# Fitting an antibody to a carrier domain

The surface this antibody covers is mostly helical, a patch of hydrophobic side chains bordered by acidic residues and loops. It belongs to a carrier domain-containing protein from Actinomycetes. All structures and binding effects here are predicted by computation, not measured.

Target: MPDTQPTPLDLEDLRRTIAEVFCVDPGEVTDETRFVEDLGGDSLLALEVIVALEKKYTVRFAESDVRALTTLPRTYDVLADKLGAHG

Starting antibody Fv: VH: EVQLVESGGGLVQPGGSLRLSCAASGFTSDDYVMHWVRQAPGKGLEWVAYIITFLGATSYADSVKGRFTISADTSKNTAYLQMNSLRAEDTAVYYCARPTKSELKVPFYWGQGTLVTVSS VL: DIQMTQSPSSLSASVGDRVTITCRASQSISNSLAWYQQKPGKAPKLLIYSASTLQSGVPSRFSGSRSGTDFTLTISSLQPEDFATYYCQQHHSSPLTFGQGTKVEIK

Predicted complex (target, then binder):
Amino acid sequence: MPDTQPTPLDLEDLRRTIAEVFCVDPGEVTDETRFVEDLGGDSLLALEVIVALEKKYTVRFAESDVRALTTLPRTYDVLADKLGAHG
Amino acid sequence: EVQLVESGGGLVQPGGSLRLSCAASGFTSDDYVMHWVRQAPGKGLEWVAYIITFLGATSYADSVKGRFTISADTSKNTAYLQMNSLRAEDTAVYYCARPTKSELKVPFYWGQGTLVTVSS
Amino acid sequence: DIQMTQSPSSLSASVGDRVTITCRASQSISNSLAWYQQKPGKAPKLLIYSASTLQSGVPSRFSGSRSGTDFTLTISSLQPEDFATYYCQQHHSSPLTFGQGTKVEIK
Repeated sequence: MPDTQPTPLDLEDLRRTIAEVFCVDPGEVTDETRFVEDLGGDSLLALEVIVALEKKYTVRFAESDVRALTTLPRTYDVLADKLGAHG
Repeated sequence: EVQLVESGGGLVQPGGSLRLSCAASGFTSDDYVMHWVRQAPGKGLEWVAYIITFLGATSYADSVKGRFTISADTSKNTAYLQMNSLRAEDTAVYYCARPTKSELKVPFYWGQGTLVTVSS
Repeated sequence: DIQMTQSPSSLSASVGDRVTITCRASQSISNSLAWYQQKPGKAPKLLIYSASTLQSGVPSRFSGSRSGTDFTLTISSLQPEDFATYYCQQHHSSPLTFGQGTKVEIK
């Protein structure tokens, strides 16, 4: 039986995934939280978020997409665009 | 098979320069992080720098900041460490290392190392 | 910078002994700690990452644990090939930092 159900894009599931990578509680990942500046991250940790999201949602991010992956809502918008949820 | 091969080590006087190379083979196109780690004779390990190749993002240990520059040529699958204003305390075996995809701050694949000796 | 204080600096043990090595972080690093084995003239070999995750191909006699900022590497029954120097490394944030090392020698 194929196990190929696409992961639906859900804001709270995305929050938990990002919080997991930063090793913080999901409540620390607010709409205003800047991943690098507010969660003690650096460029490598931000890249680890990208790798985790590529795996979870089976997408690939271009260099320009990476620059937009700075907050939860911005990340959601990039994923929605990649997954065709807005389009 | 994954391989990393360092080169460019040697004897240099204080104040001199060397450029180390790290040639990588057996890696995929999405392996884009490289670390340099050094070990002075009889001493422990010290992380030196990393590069994220497609971003050009770099980070350096305070002990080398302003003197060392890490770079990469992705078309040659090679990273470089340009070492300027060398001091006696820079004497060490220099390893290049790549992480696994899941833990980018954990060096996992290591080269054999190349010795840099800074002495009059 | 996060300081990693490793102890002991050396120890002597016999084949079959249970060996423990500890590493303390100067601040919280969650589970972001790795352990390496290094033999003379060789590059380090990764044993454990994320405090307790055993790297593929590493014997099960190696284990890692965490209590707050204190981390422990345990070798349940020391083998002849385990005489080496062991290093911890935090992988929480840059700059990446290592402990000073623990040399495990034959008694």

H: and L: mark the binder's heavy and light chains, each numbered sequentially rather than by an antibody convention. Unprefixed residues are the target's.

Initially, heavy-chain side chains gather around Leu44 and Leu47, H:Phe54 reaches Glu63 and Val66, and H:Lys105 and L:Ser94 engage Asp42. Each trial modifies the reference, the best design so far.

## H: lysine 101 to proline and lysine 105 to arginine

Would you expect these swaps to destabilise the complex? No, its predicted stability stays about the same.

In CDR-H3, H:Pro101 grazes Val51 as the lysine does, and H:Arg105 preserves the Asp42 salt bridge and Leu44 packing. H:Phe54 gains a backbone hydrogen bond to Arg67, without evident benefit. The reference stays.

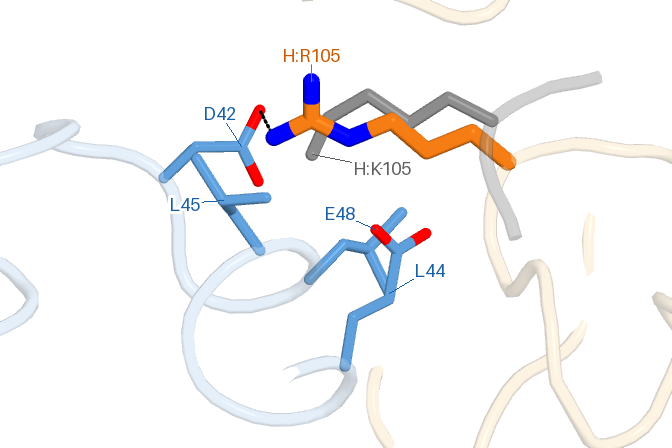
H: lysine 105 to arginine near Asp42 and Leu44, with the old side chain gray, the new orange and target residues blue. Only one of the repeated predictions is pictured each time, with dashes for its possible hydrogen bonds; only those that persist from model to model count as bonds in the text.

## H: leucine 55 to arginine and alanine 57 to glycine

How does this CDR-H2 pair affect binding strength? Predicted binding weakens, and the reference stays.

H:Leu55 and H:Ala57 only brush Val66 and Ser43, respectively. The variant cannot be placed reliably, so its contacts offer no explanation. A charge beside Val66 or a looser loop might be responsible.

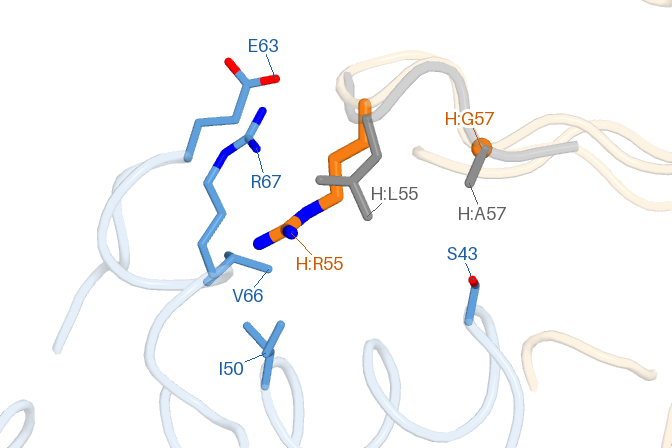
H: leucine 55 to arginine and alanine 57 to glycine, overlaid on the reference pose near Ser43 and Val66.

## H: phenylalanine 54 to glycine and alanine 57 to proline

If built, would this variant beat the reference? Probably not; they are predicted to be about even.

Glycine gives up the ring's packing against Leu47, Glu63 and Val66, merely skimming Glu63. However, H:Pro57 settles against Ser43 and H:Leu55 against Glu63, perhaps compensating. Neither swap is kept.

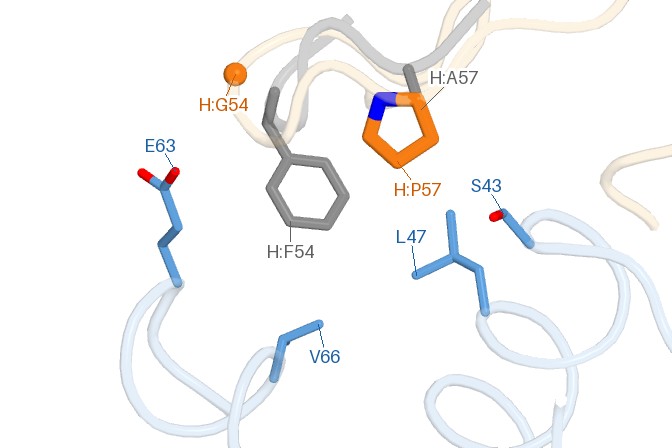
H: phenylalanine 54 to glycine and alanine 57 to proline, with Ser43, Leu47, Glu63 and Val66.

## H: leucine 104 to threonine and L: serine 93 to arginine

Should this pair make the complex less stable? No, the model suggests it is stabilised, and this becomes the reference.

The smaller H:Thr104 retains Leu47 but loses the leucine's Leu44 packing and Glu48 contacts. In CDR-L3, where serine has no lasting contact, the long L:Arg93 hydrogen-bonds to the Gly40 backbone. H:Phe54 also picks up Ala62. Arginine's reach may help, though neither swap is tested alone.

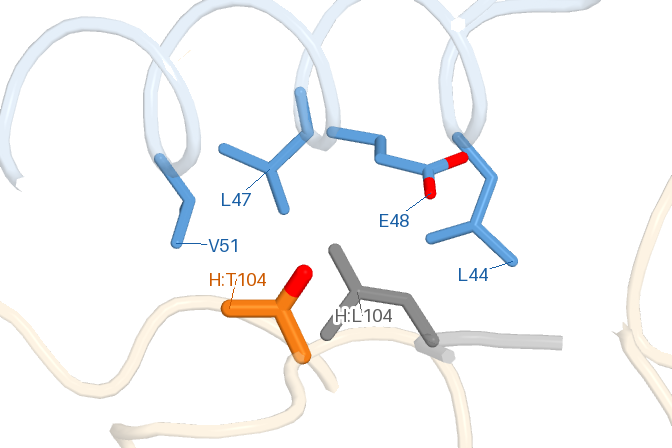
H: leucine 104 to threonine among Leu44, Leu47, Glu48 and Val51.

## H: histidine 35 to serine, H: tyrosine 50 to phenylalanine and L: serine 94 to lysine

What do these swaps do to binding? Its computed strength falls, so they are dropped.

In the reference, H:Tyr50 lies against Leu44, L:Ser94 bonds to Asp42 through its backbone, and H:His35 has no stable contact. The variant's position is uncertain. Lysine might seem suited to Asp42, but its bulk could disturb a close fit.

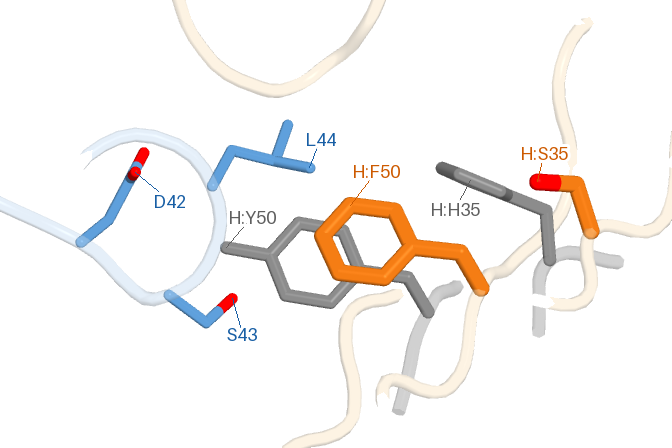
H: tyrosine 50 to phenylalanine and histidine 35 to serine, near Asp42, Ser43 and Leu44.

## H: valine 33 to glycine and L: arginine 93 to serine

Would an antibody with these swaps outperform the reference? Probably not; it is predicted to fall far short, and is discarded.

The swaps remove the valine resting on Leu44 and the arginine reaching Gly40. No dependable pose emerges, but losing a hydrophobic contact and a polar anchor together plausibly explains the drop.

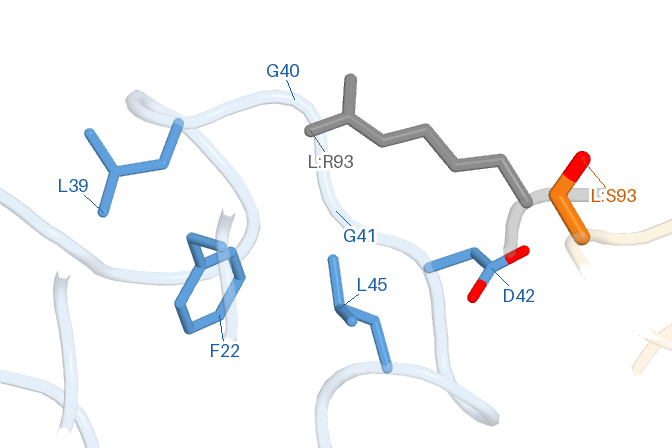
L: arginine 93 to serine beside Leu39, Gly40, Asp42 and Leu45.

## H: histidine 35 to lysine, H: tyrosine 50 to lysine and L: histidine 92 to glutamate

Would these charges destabilise the complex? Yes, severely, according to the prediction. The reference stays.

Of the original residues, only H:Tyr50 holds a steady contact, with Leu44. The new arrangement is unresolved, though burying lysines near a leucine would probably cost hydration with little return.

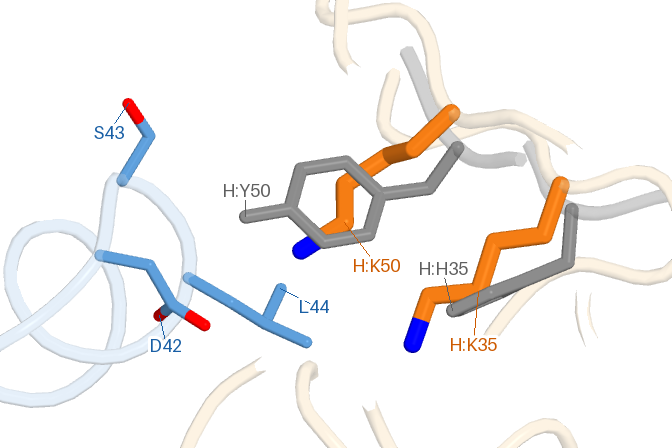
H: tyrosine 50 and histidine 35 to lysine, overlaid on the reference pose near Asp42 and Leu44.

## H: tyrosine 32 to alanine and isoleucine 52 to proline

How does binding respond to this pair? It is predicted to weaken greatly, and the pair is dropped.

In the reference, H:Tyr32 covers Leu47 while H:Ile52 meets Ser43 and Leu44. The variant has no trustworthy placement. Alanine removes a broad ring and proline may distort CDR-H2, so either could matter.

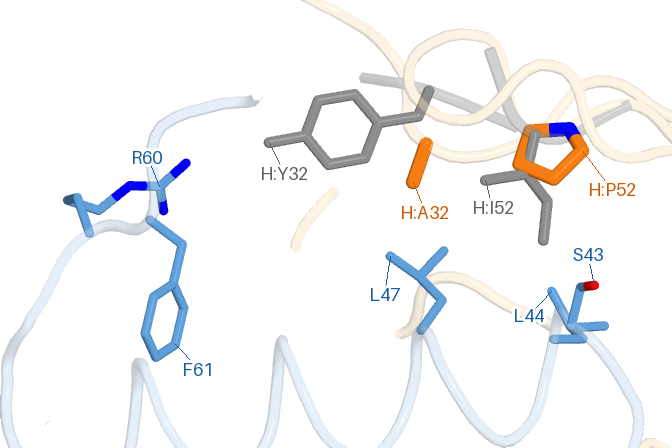
H: isoleucine 52 to proline and tyrosine 32 to alanine, overlaid on the reference pose near Ser43, Leu44 and Leu47.

## H: aspartate 30 to glycine and L: leucine 96 to glycine

Could this variant bind better than the reference? Probably not; it falls short in the model and is set aside.

H:Asp30 forms a salt bridge with Arg60, and L:Leu96 leans on Leu44. Neither glycine replaces those contacts. H:Phe54 also loses Ala62 and H:Leu55 loses Val66, suggesting a wider loosening.

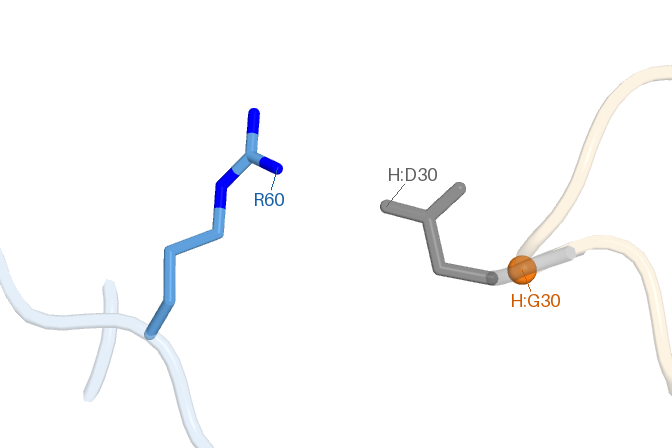
H: aspartate 30 to glycine beside Arg60.

## H: glycine 56 to serine and lysine 105 to arginine

Do you expect these swaps to unsettle the complex? No, it is likely stabilised, and both enter the reference.

H:Ser56 adds a light touch on Glu63. Where H:Lys105 now pairs with Glu48, arginine pairs with Asp42 and extends its packing from Leu44 to Leu45. H:Thr104 gains Leu44 and hydrogen bonds to Glu48, although H:Phe54 leaves Glu63 and Val66. The same arginine brought no gain in the first trial, so any benefit seems to depend on the accompanying residues.

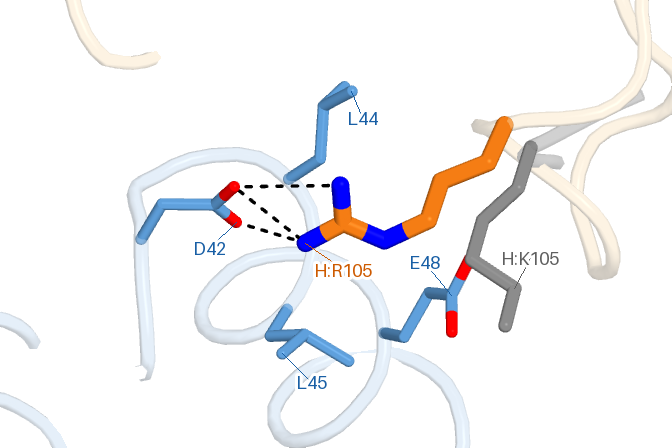
H: lysine 105 to arginine near Asp42, Leu44, Leu45 and Glu48, with the old binder overlaid on the new pose.

## H: aspartate 31 to lysine, methionine 34 to threonine and lysine 101 to proline

What is the impact on binding strength? It is predicted to rise, making this the reference.

None of the old residues holds the target steadily. H:Lys31, in CDR-H1, lays its hydrocarbon stem along Leu47, Ile50 and Val51, forms a salt bridge with Glu54, and hydrogen-bonds to the Phe61 backbone. H:Thr34 makes no lasting contact, and H:Pro101 just brushes Val51.

Elsewhere, H:His35 gains Leu44, H:Ile52 gains Leu47 and H:Phe54 gains Ile50, while H:Tyr32 leaves Leu47 and H:Thr104 leaves Leu44. Lysine's chemistry fits this mixed surface, but the gain belongs to the set.

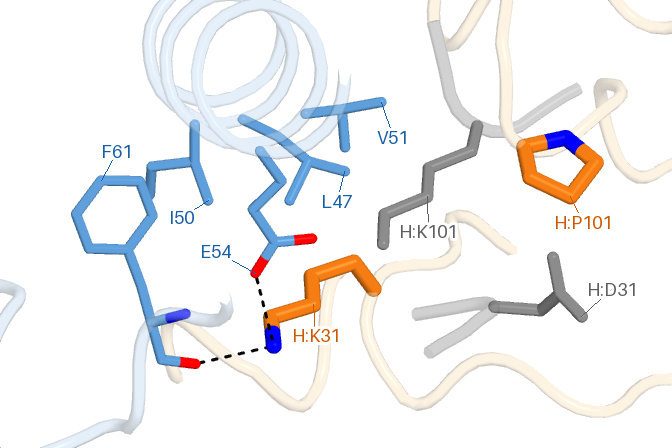
H: aspartate 31 to lysine and lysine 101 to proline near Ile50, Val51, Glu54 and Phe61, with the old binder overlaid on the new pose.

## H: lysine 31 to asparagine and L: serine 94 to tyrosine

Would this version surpass the reference? Probably not; its predicted binding is far weaker, so the reference stays.

Short, neutral H:Asn31 keeps none of lysine's contacts. Bulky L:Tyr94 only grazes Asp42, losing serine's hydrogen bonds. New bonds between H:Thr104 and Glu48 apparently cannot offset these losses.

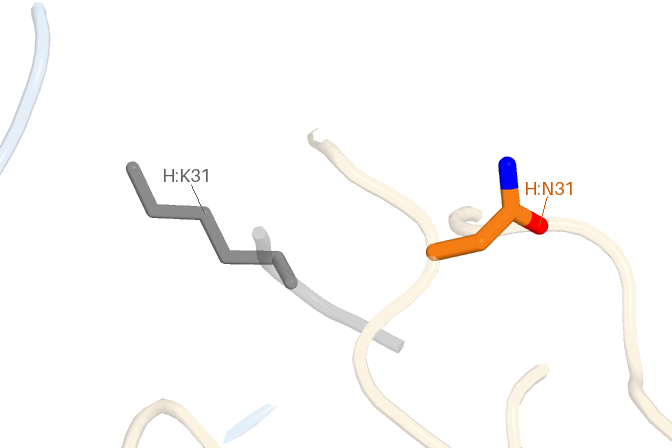
H: lysine 31 to asparagine, with the old binder overlaid on the new pose and no target residue close enough to show.

## H: phenylalanine 54 to leucine and leucine 55 to threonine

Is this pair likely to destabilise the complex? Yes, the model indicates so, and it is dropped.

H:Phe54 spans Ile50, Ala62, Glu63 and Val66, whereas leucine keeps only Glu63. H:Leu55 covers Ser43, Ala46, Leu47 and Val66, while threonine just skims Glu63 and Val66. Since the ring was removed earlier without net cost, with H:Leu55 retained and proline added, overall coverage may matter more than phenylalanine itself.

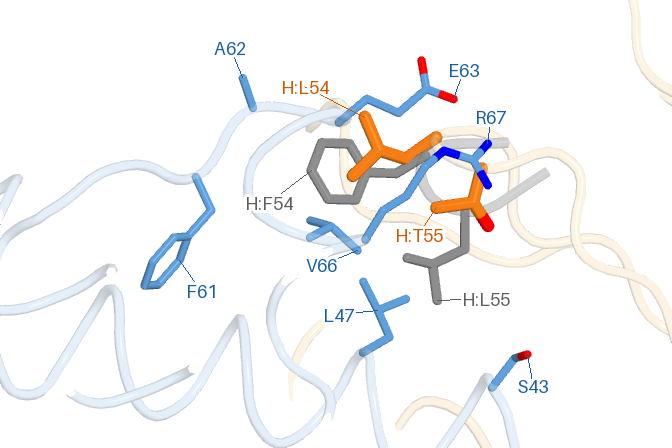
H: phenylalanine 54 to leucine and leucine 55 to threonine near Ser43, Leu47, Glu63 and Val66.

## H: alanine 57 to serine and glutamate 103 to serine

How do these serines alter binding strength? It is predicted to be essentially unaffected, so the reference stays.

H:Ser57 turns a faint Ser43 contact into a hydrogen bond, and H:Ser103 removes a negative charge near Glu48. Both look helpful, but H:Leu55 loses Ala46, and water may blunt the polar gains.

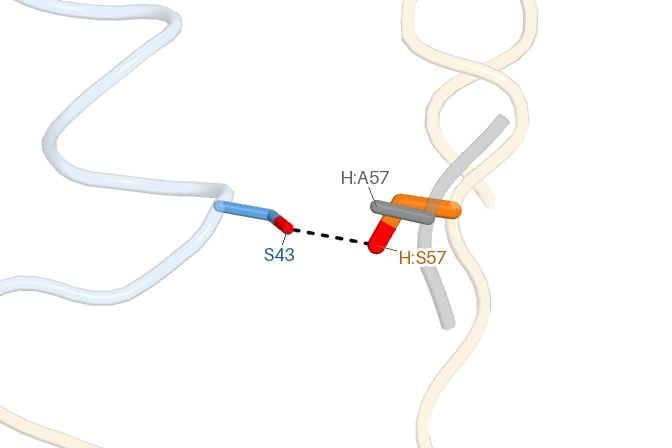
H: alanine 57 to serine beside Ser43.

## H: lysine 31 to tyrosine and L: arginine 93 to histidine

Once made, would this variant beat the reference? Probably not; it trails far behind in the prediction and is dropped.

H:Tyr31 hydrogen-bonds to Glu54 and the Phe61 backbone and contacts Arg60, but lacks the salt bridge and the packing along Leu47, Ile50 and Val51. L:Arg93 bonds to the Leu39 and Gly40 backbones and rests on Gly40 and Leu45; histidine merely brushes that region. Rings appear to be poor substitutes for these long, charged side chains.

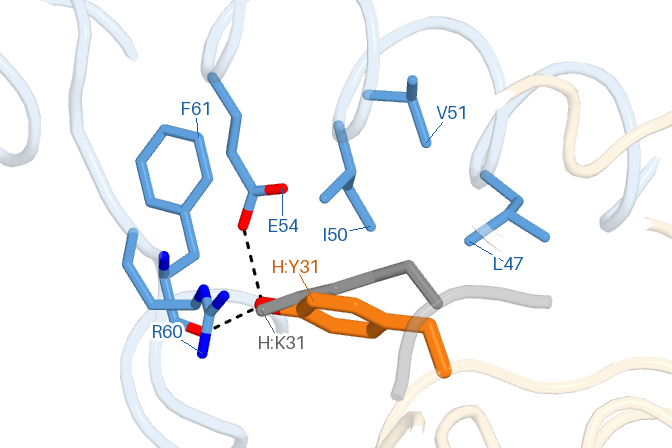
H: lysine 31 to tyrosine near Leu47, Glu54, Arg60 and Phe61.

## What this target wants

The best design carries the swaps to H:Lys31, H:Thr34, H:Ser56, H:Pro101, H:Thr104, H:Arg105 and L:Arg93. It is predicted to bind far better than the start, with moderate confidence in the interface.

Final design: VH: EVQLVESGGGLVQPGGSLRLSCAASGFTSDKYVTHWVRQAPGKGLEWVAYIITFLSATSYADSVKGRFTISADTSKNTAYLQMNSLRAEDTAVYYCARPTPSETRVPFYWGQGTLVTVSS VL: DIQMTQSPSSLSASVGDRVTITCRASQSISNSLAWYQQKPGKAPKLLIYSASTLQSGVPSRFSGSRSGTDFTLTISSLQPEDFATYYCQQHHRSPLTFGQGTKVEIK

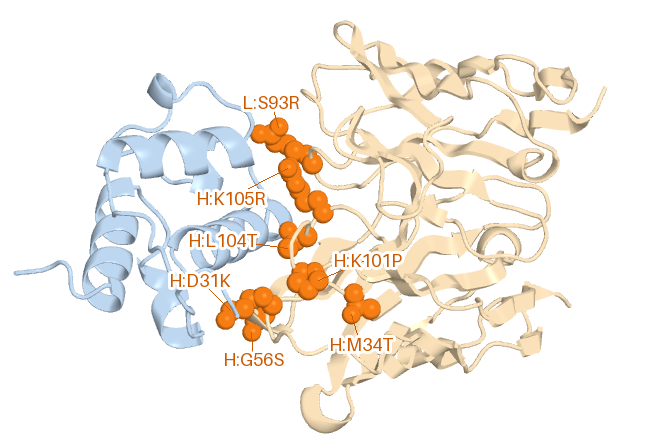
The final complex, with the target pale blue, the binder pale orange and changed side chains as orange spheres.

The predictions favor hydrophobic cover over the target's leucines. H:Val33, H:His35, H:Tyr50, H:Ile52 and L:Leu96 surround Leu44, H:Thr104 meets Leu47 and Val51, and large nonpolar residues at H:54 and H:55 extend toward Val66.

Around that centre, they favor long, positive side chains that also pack: H:Lys31 at Glu54, H:Arg105 at Glu48 in the final model, and L:Arg93 at the Leu39 and Gly40 backbone. Small, polar L:Ser94 suits Asp42.

The predictions argue against stripping side chains from around Leu44, adding charge at H:35, H:50 or H:55, enlarging L:94, or replacing H:Lys31 and L:Arg93 with short residues or rings. Because every trial combines swaps, each single-position preference remains an inference.